Designing an antibody Fv against a Bacillus HNH endonuclease

This site posed the problem of covering nonpolar side chains while satisfying the charges and backbone groups scattered among them. It lay on a NUMOD4 motif-containing HNH endonuclease from the Bacillus cereus group, where strands bearing aromatic and charged residues met a helix and several loops. Every structure and binding outcome described here was predicted by computer rather than measured.

Target sequence: MKEQWREIAGFEGYYVSDLGNVKGRRGTILKQQLNDATGYYHVNIRKDGKPRTNTIHRLVAEAFLPEIEGKPQVNHKDGDKTNNNIENLEWVSASENRKHAYANGLIRNIEERSIKAGIGARNNLGKKVILTHKDGRVLTFDSIRQAADEMNLDRRTLMRVAQKKKNYNSIKGYKVELV

Starting heavy and light chains: VH: DVQLQESGPSLVKPSQTLSLTCSVTGDSVARGMWSWIRKFPGNRLEYMGYVFGDGDKFYNPSLKSRISITRDTSKNQYYLDLNSVTTEDTATYYCANGGLYYWGQGTLVTVSA VL: DIVLTQSPATLSVTPGNSVSLSCRASQSINKYLHWYQQKSHESPRLLIKYATTLESGIPSRFSGSGSGTDFTLSINSVETEDFGMYFCQQSYSNNYTFGGGTKLEIK

Modelled complex:
């Protein structure tokens, strides 16, 4: 397991790794910035003295993933836009990307509903569990235990993903929400 | 303009350490990526390794325990040390920047008893 | 290691004619293939980066093509200054490798 570095084509002296790190002309890892509107991380790197904004996921995919005809977009497999490891990235079509975005929109609608209705239901044992797969599947369960049993998932890991613990962003491609 | 120049002994005895210096002008060894390459008799080129500005390094696995690449930012130089040399290490040694855009002129090192 | 195989080993040409030099990789290296020229008693000189991008200051008679495993360096209307060794090099892996070279010589 060795971090692989490739020079970013067109940006002499800048390198991107298969773990999603970028090194600048100083040979040090650049701080990445979050774009609040898109949720994507990016860096500003220079070409011909001019700064250019580049999203990390595209830099990684362009450097490391073979291009696929008809699939010009880059998707985060686990739905976590902060996870730019090569293993979490894939080229997708616009249709595939829309399916993933629709699932995320459904999750937001359910969250808004749950907030409005949840004033009377504060016990995690009474909350429903929603699993949203990156491919658009949405599964609903009456409890964490039921979800774990029916999906053959580790219950502890499932709860950590549901609680949004650091580094627990998804499980088997599912985002987890308590409603 | 970036310029690189190798310096060091032209003759090294077997089992000794080959030590070369690359002097850089027009850029700083404190940043970027800096490489060593060698060319054997018969025109075979071998990449030896690099050092990044933050000290991160890569060495060719064929050389792994024998090679060290270091730098001195105050002198704007970086170095190659190759331990336990044999006659098979006879080659022209080049320093170059990370993308191999700029190369030194090369220095022939002969390993002979 | 990623092996780069260059062919032919030697290519004899009369100035004014065009030539193509081949480099094949043992696995896909996407576009991470670069071409160098080395004349006698000189250091390698970068000609082409990323398979197709002509380096600044290199004559337009040089061009590169290919991706994946098969790459070609083309010289349109060879000039006497073009004779020498040509090497391909991959940067797909941290462990860069070079091809064995093609010698371009006068016929």
């Amino acid at each position: 397991m060795k971090e692989q570095w490739r020079e970013i084509a067109g940006f002499e002296g800048y390198y991107v790794s298969d773990l999603g790190n970028v090194k600048g002309r100083r040979g040090t890892i650049l701080k990445q910035q979050l774009n609040d509107a898109t949720g994507y991380y990016h860096v500003n790197i220079r070409k011909d003295g001019k700064p250019r904004t580049n999203t990390i996921h595209r830099l990684v995919a362009e450097a490391f993933l073979p291009e696929i005809e008809g699939k010009p977009q880059v998707n985060h497999k686990d739905g976590d836009k902060t996870n730019n490891n090569i293993e979490n990235l894939e080229w997708v079509s616009a249709s595939e990307n829309r399916k993933h975005a629709y699932a995320n929109g459904l999750i937001r609608n359910i969250e808004e509903r749950s907030i409005k209705a949840g004033i009377g239901a504060r016990n995690n044992l009474g909350k429903k569990v929603i699993l949203t797969h990156k491919d658009g599947r949405v599964l609903t369960f009456d409890s964490i235990r039921q979800a774990a049993d029916e999906m053959n998932l580790d219950r502890r890991t499932l709860m950590r993903v549901a609680q949004k613990k650091k580094n627990y962003n998804s499980i088997k491609g599912y985002k987890v929400e308590l409603v | 303009d970036v310029q690189l120049q190798e310096s060091g002994p032209s003759l090294v005895k077997p089992s000794q350490t080959l030590s070369l210096t690359c002097s850089v002008t027009g850029d700083s060894v404190a940043r970027g990526m800096w490489s060593w390459i060698r060319k054997f008799p018969g025109n075979r080129l071998e990449y030896m390794g690099y050092v990044f500005g933050d000290g991160d390094k890569f060495y060719n696995p064929s050389l792994k325990s024998r090679i060290s690449i270091t730098r001195d930012t105050s002198k704007n130089q970086y170095y190659l040390d190759l331990n336990s040399v044999t006659t098979e290490d006879t080659a022209t040694y080049y320093c170059a920047n990370g993308g191999l855009y700029y190369w030194g002129q090369g220095t022939l090192v002969t390993v002979s008893a | 290691d990623i092996v780069l195989t260059q062919s032919p080993a030697t290519l004899s040409v009369t100035p004014g004619n065009s030539v193509s030099l081949s480099c094949r990789a043992s696995q896909s290296i996407n576009k991470y293939l670069h071409w160098y020229q080395q004349k006698s008693h000189e250091s390698p000189r970068l000609l082409i980066k990323y398979a197709t991008t002509l380096e600044s200051g290199i004559p337009s008679r040089f061009s590169g093509s290919g991706s994946g495993t098969d790459f070609t360096l083309s010289i349109n209307s060879v000039e006497t200054e073009d004779f020498g060794m040509y090497f391909c090099q991959q940067s797909y892996s941290n462990n860069y490798t070079f091809g064995g070279g093609t010698k371009l010589e006068i016929k």

Numbering runs sequentially along each chain, without an antibody scheme. In the starting model, heavy F52 lay against target W5, Y15 and K23, while heavy D54 and D56 formed salt bridges with that lysine. Heavy Y101 and light Y50 hydrogen-bonded to target E7, and light Y32 and Y92 rested on target R6.

1. With Y to R at position 92 of the light chain, predicted affinity moved sharply downward. In CDR-L3, the tyrosine had leaned on target R6 and hydrogen-bonded to it through the main chain. The mutant could not be placed reliably, so repulsion between the arginines was only a plausible explanation. The starting design remained the current lead.

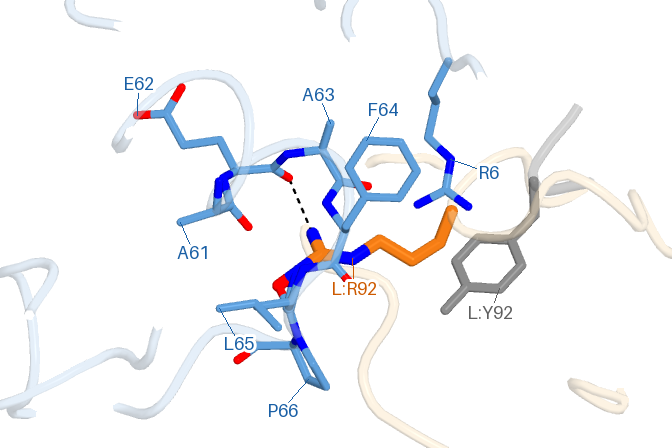
Light Y to R at position 92 beside target R6 and A61 to P66, with the old side chain gray, the new one orange and the target blue. Each close-up shows one of several predicted models, with close polar atoms joined by dashes; a bond that most other predictions lack is treated as absent in the text.

2. The design with G to L at position 32 of the heavy chain had higher predicted affinity than the current lead, and replaced it. The CDR-H1 glycine had offered only main-chain hydrogen bonds, to target R25 and R26. Leucine kept the bond to R25 and laid its side chain against that residue, a nonpolar contact that probably outweighed the lost bond to R26.

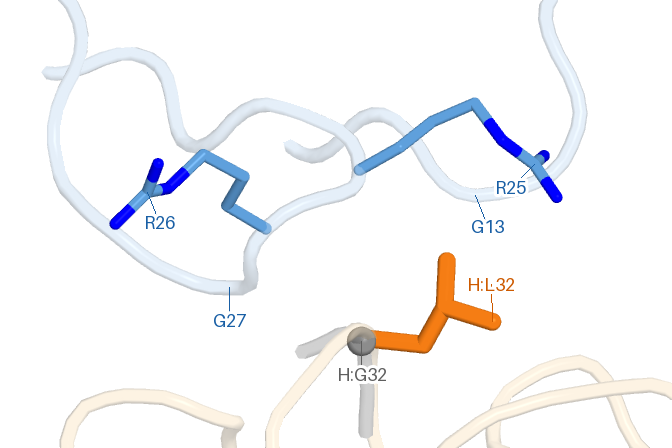
Heavy G to L at position 32, with target G13, R25, R26 and G27.

3. S to V at position 28 of the light chain was a predicted improvement. Serine in CDR-L1 had made no lasting contact, whereas valine reached target P66, just past the helix. A proline ring offers a small hydrocarbon face, which a compact branched side chain seemed well suited to cover. The mutation was carried forward.

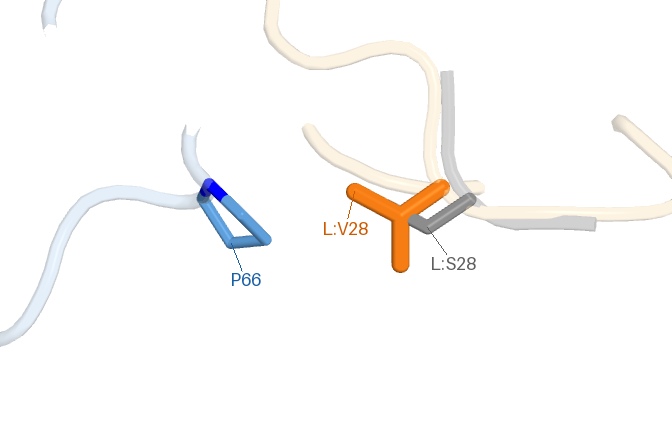
Light S to V at position 28, with target P66.

4. Given G to S at position 99 of the heavy chain, modelled binding dropped. The CDR-H3 glycine had only grazed target E7 and Y15, and serine added just a brush with E12. Meanwhile, heavy Y101 lost its hydrogen bond to target E7 and its packing against E7 and E12, suggesting that even a small side chain disturbed the loop. Glycine stayed.

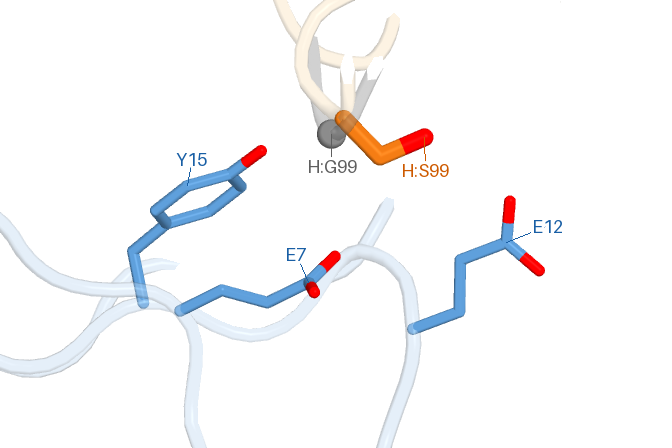
Heavy G to S at position 99, with target E7, E12 and Y15.

5. L to S at position 32 of the heavy chain rendered the antibody a less potent binder in the prediction. Leucine's contacts with target R25 gave way to hydrogen bonds with the backbone of G13 and G24, and heavy R31 slid from target R26 to R25. The new polar contacts apparently did not repay the lost nonpolar surface, and leucine was retained.

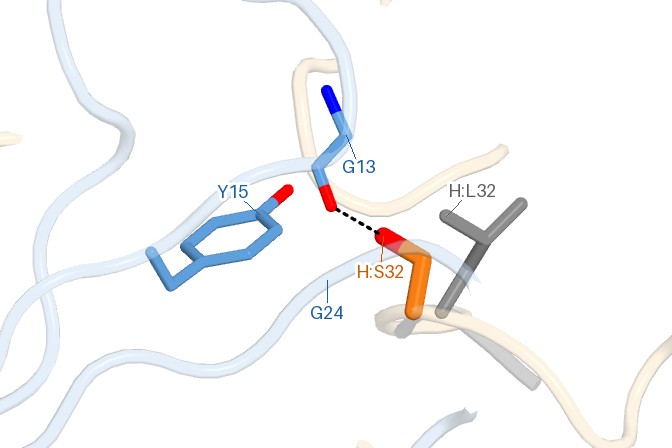
Heavy L to S at position 32, with target G13, Y15 and G24 and the old binder overlaid on the new pose.

6. The design with G to Y at position 53 of the heavy chain was predicted to bind far more weakly than the current lead. Glycine in CDR-H2 had skimmed target R26 and G27, while tyrosine packed against and hydrogen-bonded to K23 and G27. Light N30 also gained bonds to the target backbone at E62 and E67. However, heavy L32 and D54 lost their main-chain bonds to target R25 and G27 respectively, as though the ring had wedged the loops apart. The mutation was dropped.

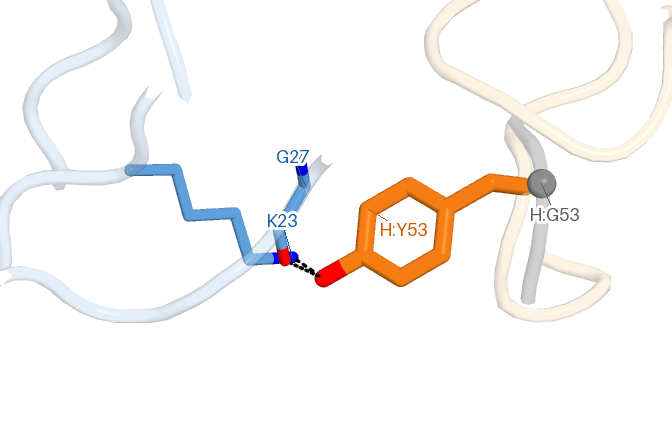
Heavy G to Y at position 53, with target K23 and G27 and the old binder overlaid on the new pose.

7. With G to A at position 98 of the heavy chain, computed affinity fell steeply. This CDR-H3 glycine had lain just within reach of target Y15, and the alanine design gave no trustworthy complex to inspect. The loop may have lacked room for a methyl group, or needed backbone angles that favor glycine. The current lead stood.

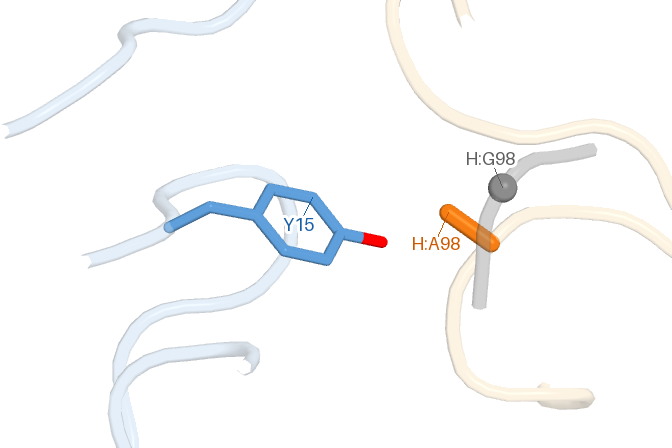
Heavy G to A at position 98, with target Y15.

8. The design with F to Y at position 52 of the heavy chain had much lower predicted affinity than the current lead. Phenylalanine in CDR-H2 had spanned target W5, Y15 and K23, but tyrosine held only K23, and the heavy chain's backbone bonds to target R25 and G27 were lost. The added hydroxyl was probably hard to accommodate against this aromatic patch. Phenylalanine stayed.

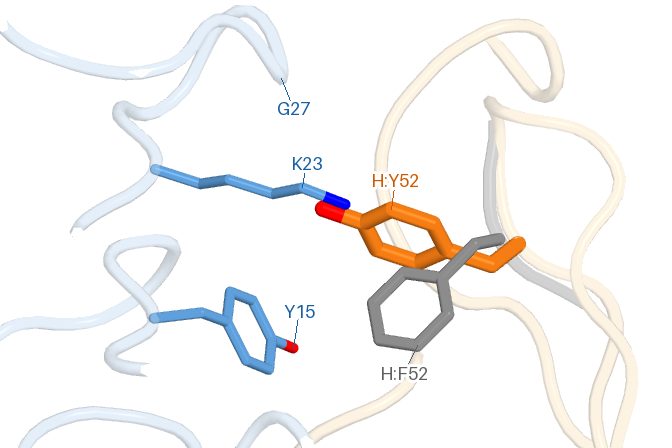
Heavy F to Y at position 52, with target Y15, K23 and G27 and the old binder overlaid on the new pose.

9. M to F at position 33 of the heavy chain was a predicted impairment. Both side chains reached target Y15 from CDR-H1, but with phenylalanine there, heavy F52 came away from target W5 and Y15. The rigid ring seemed to compete for space that flexible methionine could share. Light N30 again gained bonds to the target backbone without rescuing the design, and methionine was kept.

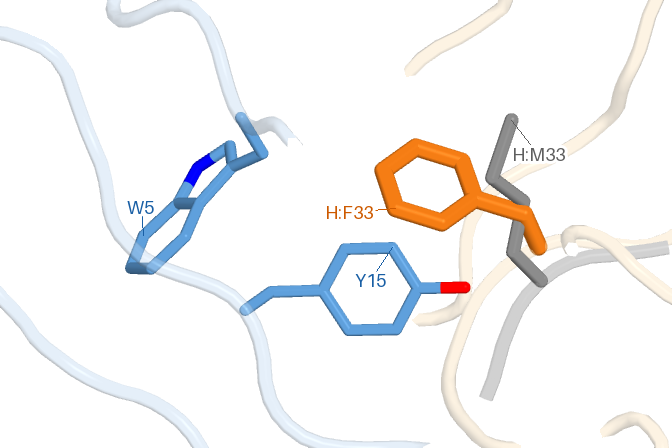
Heavy M to F at position 33, with target W5 and Y15 and the old binder overlaid on the new pose.

10. Given Y to F at position 92 of the light chain, predicted binding rose. In the current lead, tyrosine had rested on target R6 and hydrogen-bonded to the backbone of F64. Phenylalanine kept the main-chain bond to R6 and settled against target A63, F64 and P66, a nonpolar patch that probably preferred a ring without a hydroxyl. Elsewhere, heavy L32 replaced heavy M33 against target Y15 and light N30 bonded to the backbone of target E62, although the main-chain bonds to target R25 and G27 were lost. This became the current lead.

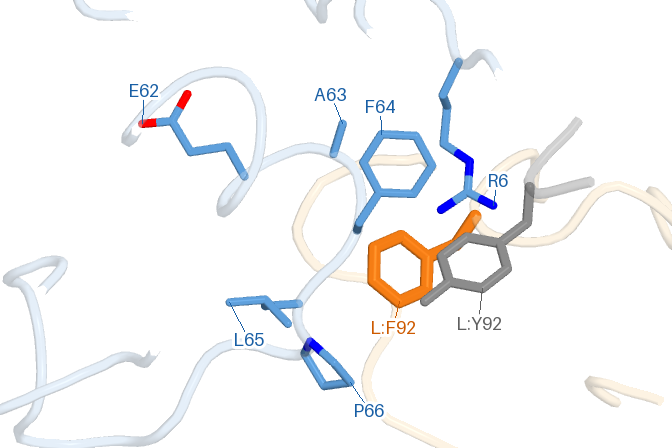
Light Y to F at position 92, with target R6 and E62 to P66.

11. V to Y at position 28 of the light chain made the antibody a far less potent binder in the model. Tyrosine still touched target P66, as valine had, so the local contact did not explain the loss. Light N30 lost its bond to the backbone of target L65 and several heavy-chain contacts rearranged, hinting that the bulkier ring altered the antibody's seating. Valine stayed.

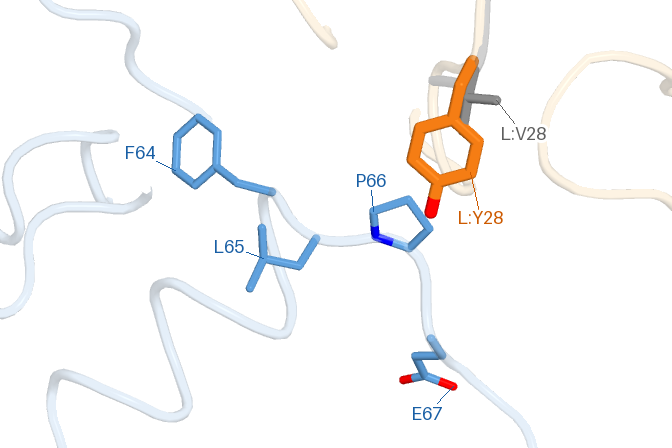
Light V to Y at position 28, with target F64 to E67 and the old binder overlaid on the new pose.

12. The design with N to Q at position 30 of the light chain was a much weaker predicted binder than the current lead. The CDR-L1 asparagine had hydrogen-bonded to the target backbone at E62, L65 and E67. Glutamine instead bonded to the backbone of F64 and lay against P66; the pose shifted, and light V28 left that proline. An extra methylene apparently put the amide out of register, and asparagine was retained.

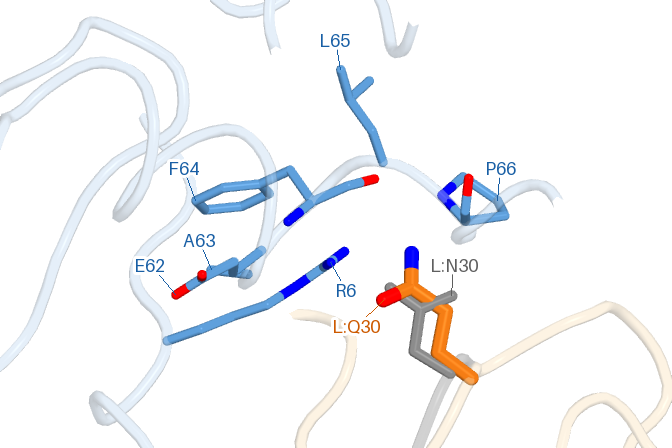
Light N to Q at position 30, with target R6 and E62 to P66 and the old binder overlaid on the new pose.

13. With K to L at position 31 of the light chain, predicted affinity hardly moved. Lysine in CDR-L1 had touched target A9, while leucine found no stable partner. That contact therefore seemed to contribute little, and the current lead was unchanged.

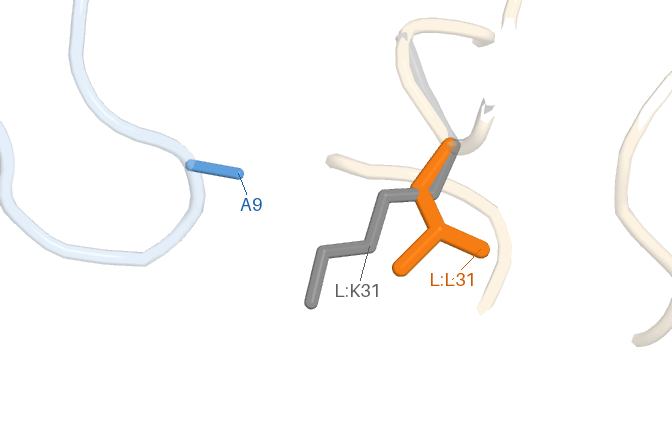
Light K to L at position 31, with target A9.

14. The design with Y to H at position 101 of the heavy chain had lower computed affinity than the current lead. The CDR-H3 tyrosine had lain across target E7 and E12 and hydrogen-bonded to E7. Histidine bonded to and touched only E12, probably because it was too short to bridge the glutamates. Tyrosine stayed.

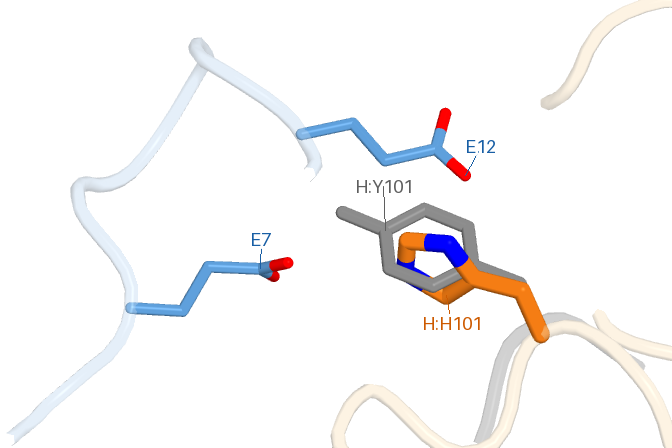
Heavy Y to H at position 101, with target E7 and E12.

15. F to W at position 52 of the heavy chain was a predicted improvement. Tryptophan gave up phenylalanine's contact with target K23 but held W5 and Y15, where its broader ring probably covered more aromatic surface. Tyrosine had done the opposite and fared badly, suggesting that the aromatic residues mattered more than the lysine. This design became the current lead.

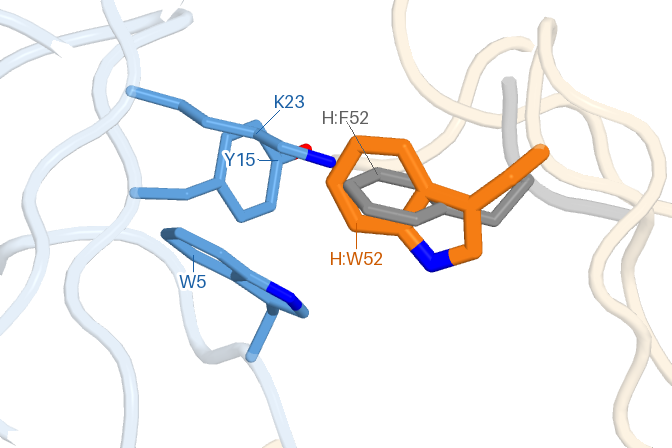
Heavy F to W at position 52, with target W5, Y15 and K23.

16. Given F to Y at position 92 of the light chain, modelled binding dropped sharply. Phenylalanine had nestled against target A63, F64 and P66, and restoring the hydroxyl left no dependable placement. The direction agreed with design 10, but the size was unexplained, since earlier leads had tolerated tyrosine. Its cost may have depended on heavy W52. Phenylalanine was kept.

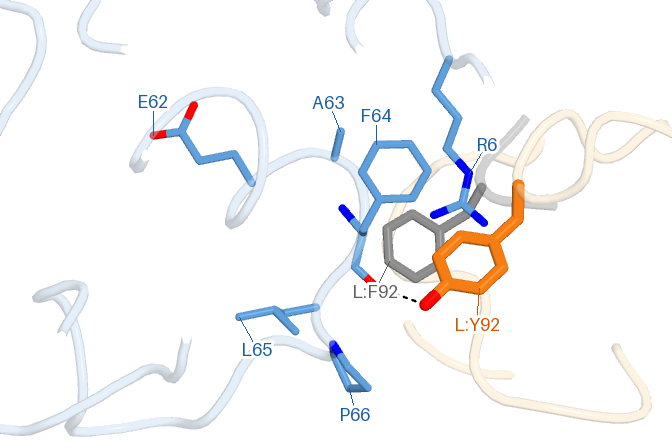
Light F to Y at position 92, with target R6 and E62 to P66.

17. N to S at position 30 of the light chain rendered the antibody far less potent in predicted binding. No reliable complex emerged to show what replaced asparagine's bonds to target E62, L65 and E67. Serine may have been too short and too limited in hydrogen bonding, much as glutamine had seemed too long. Asparagine stayed.

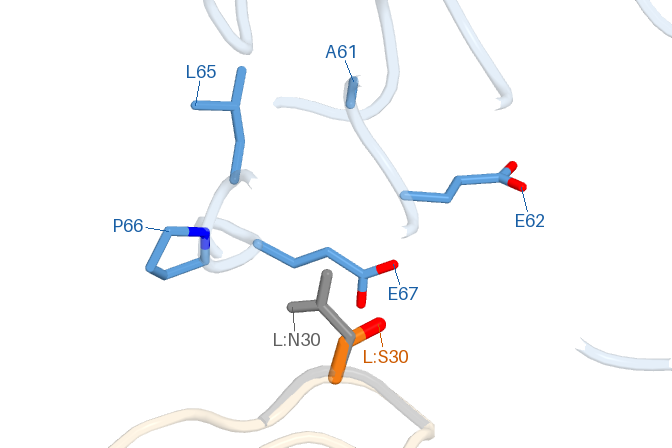
Light N to S at position 30, with target A61, E62 and L65 to E67 and the variant overlaid on the earlier pose.

The best overall was design 15, which had a confidently modelled interface and was predicted to bind far better than the start. It carried G to L at position 32 and F to W at position 52 in the heavy chain, with S to V at position 28 and Y to F at position 92 in the light chain.

Final sequences: VH: DVQLQESGPSLVKPSQTLSLTCSVTGDSVARLMWSWIRKFPGNRLEYMGYVWGDGDKFYNPSLKSRISITRDTSKNQYYLDLNSVTTEDTATYYCANGGLYYWGQGTLVTVSA VL: DIVLTQSPATLSVTPGNSVSLSCRASQVINKYLHWYQQKSHESPRLLIKYATTLESGIPSRFSGSGSGTDFTLSINSVETEDFGMYFCQQSFSNNYTFGGGTKLEIK

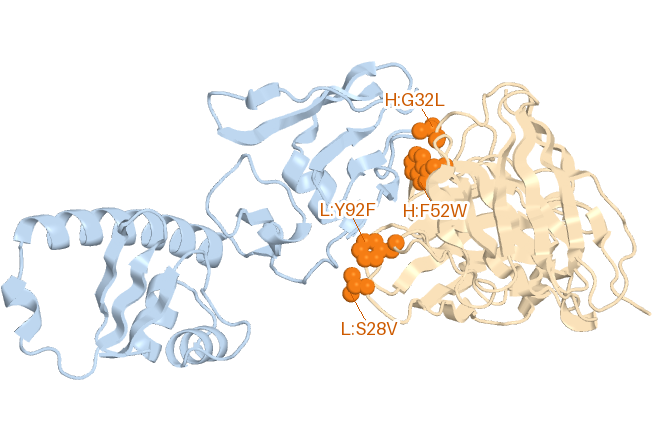
The final complex, with the target pale blue, the antibody pale orange and the side chains that differ from the start as orange spheres.

The predictions favored nonpolar cover on two target patches. Around target W5 and Y15, they preferred tryptophan at heavy 52, flexible methionine at heavy 33, and leucine at heavy 32, which also reached target R25. Around target A63, F64 and P66, they preferred phenylalanine at light 92 and compact valine at light 28. The favored polar contacts appeared to depend on reach: asparagine at light 30 for the target backbone at E62, L65 and E67, and tyrosine at heavy 101 for target E7. Light 31 tolerated the one change tried, whereas heavy 53, 98 and 99 did better left as glycine. The predictions argued against ring hydroxyls at heavy 52 and light 92, arginine at light 92, aromatic bulk at heavy 33 or light 28, serine at heavy 32, and a longer or shorter side chain at light 30.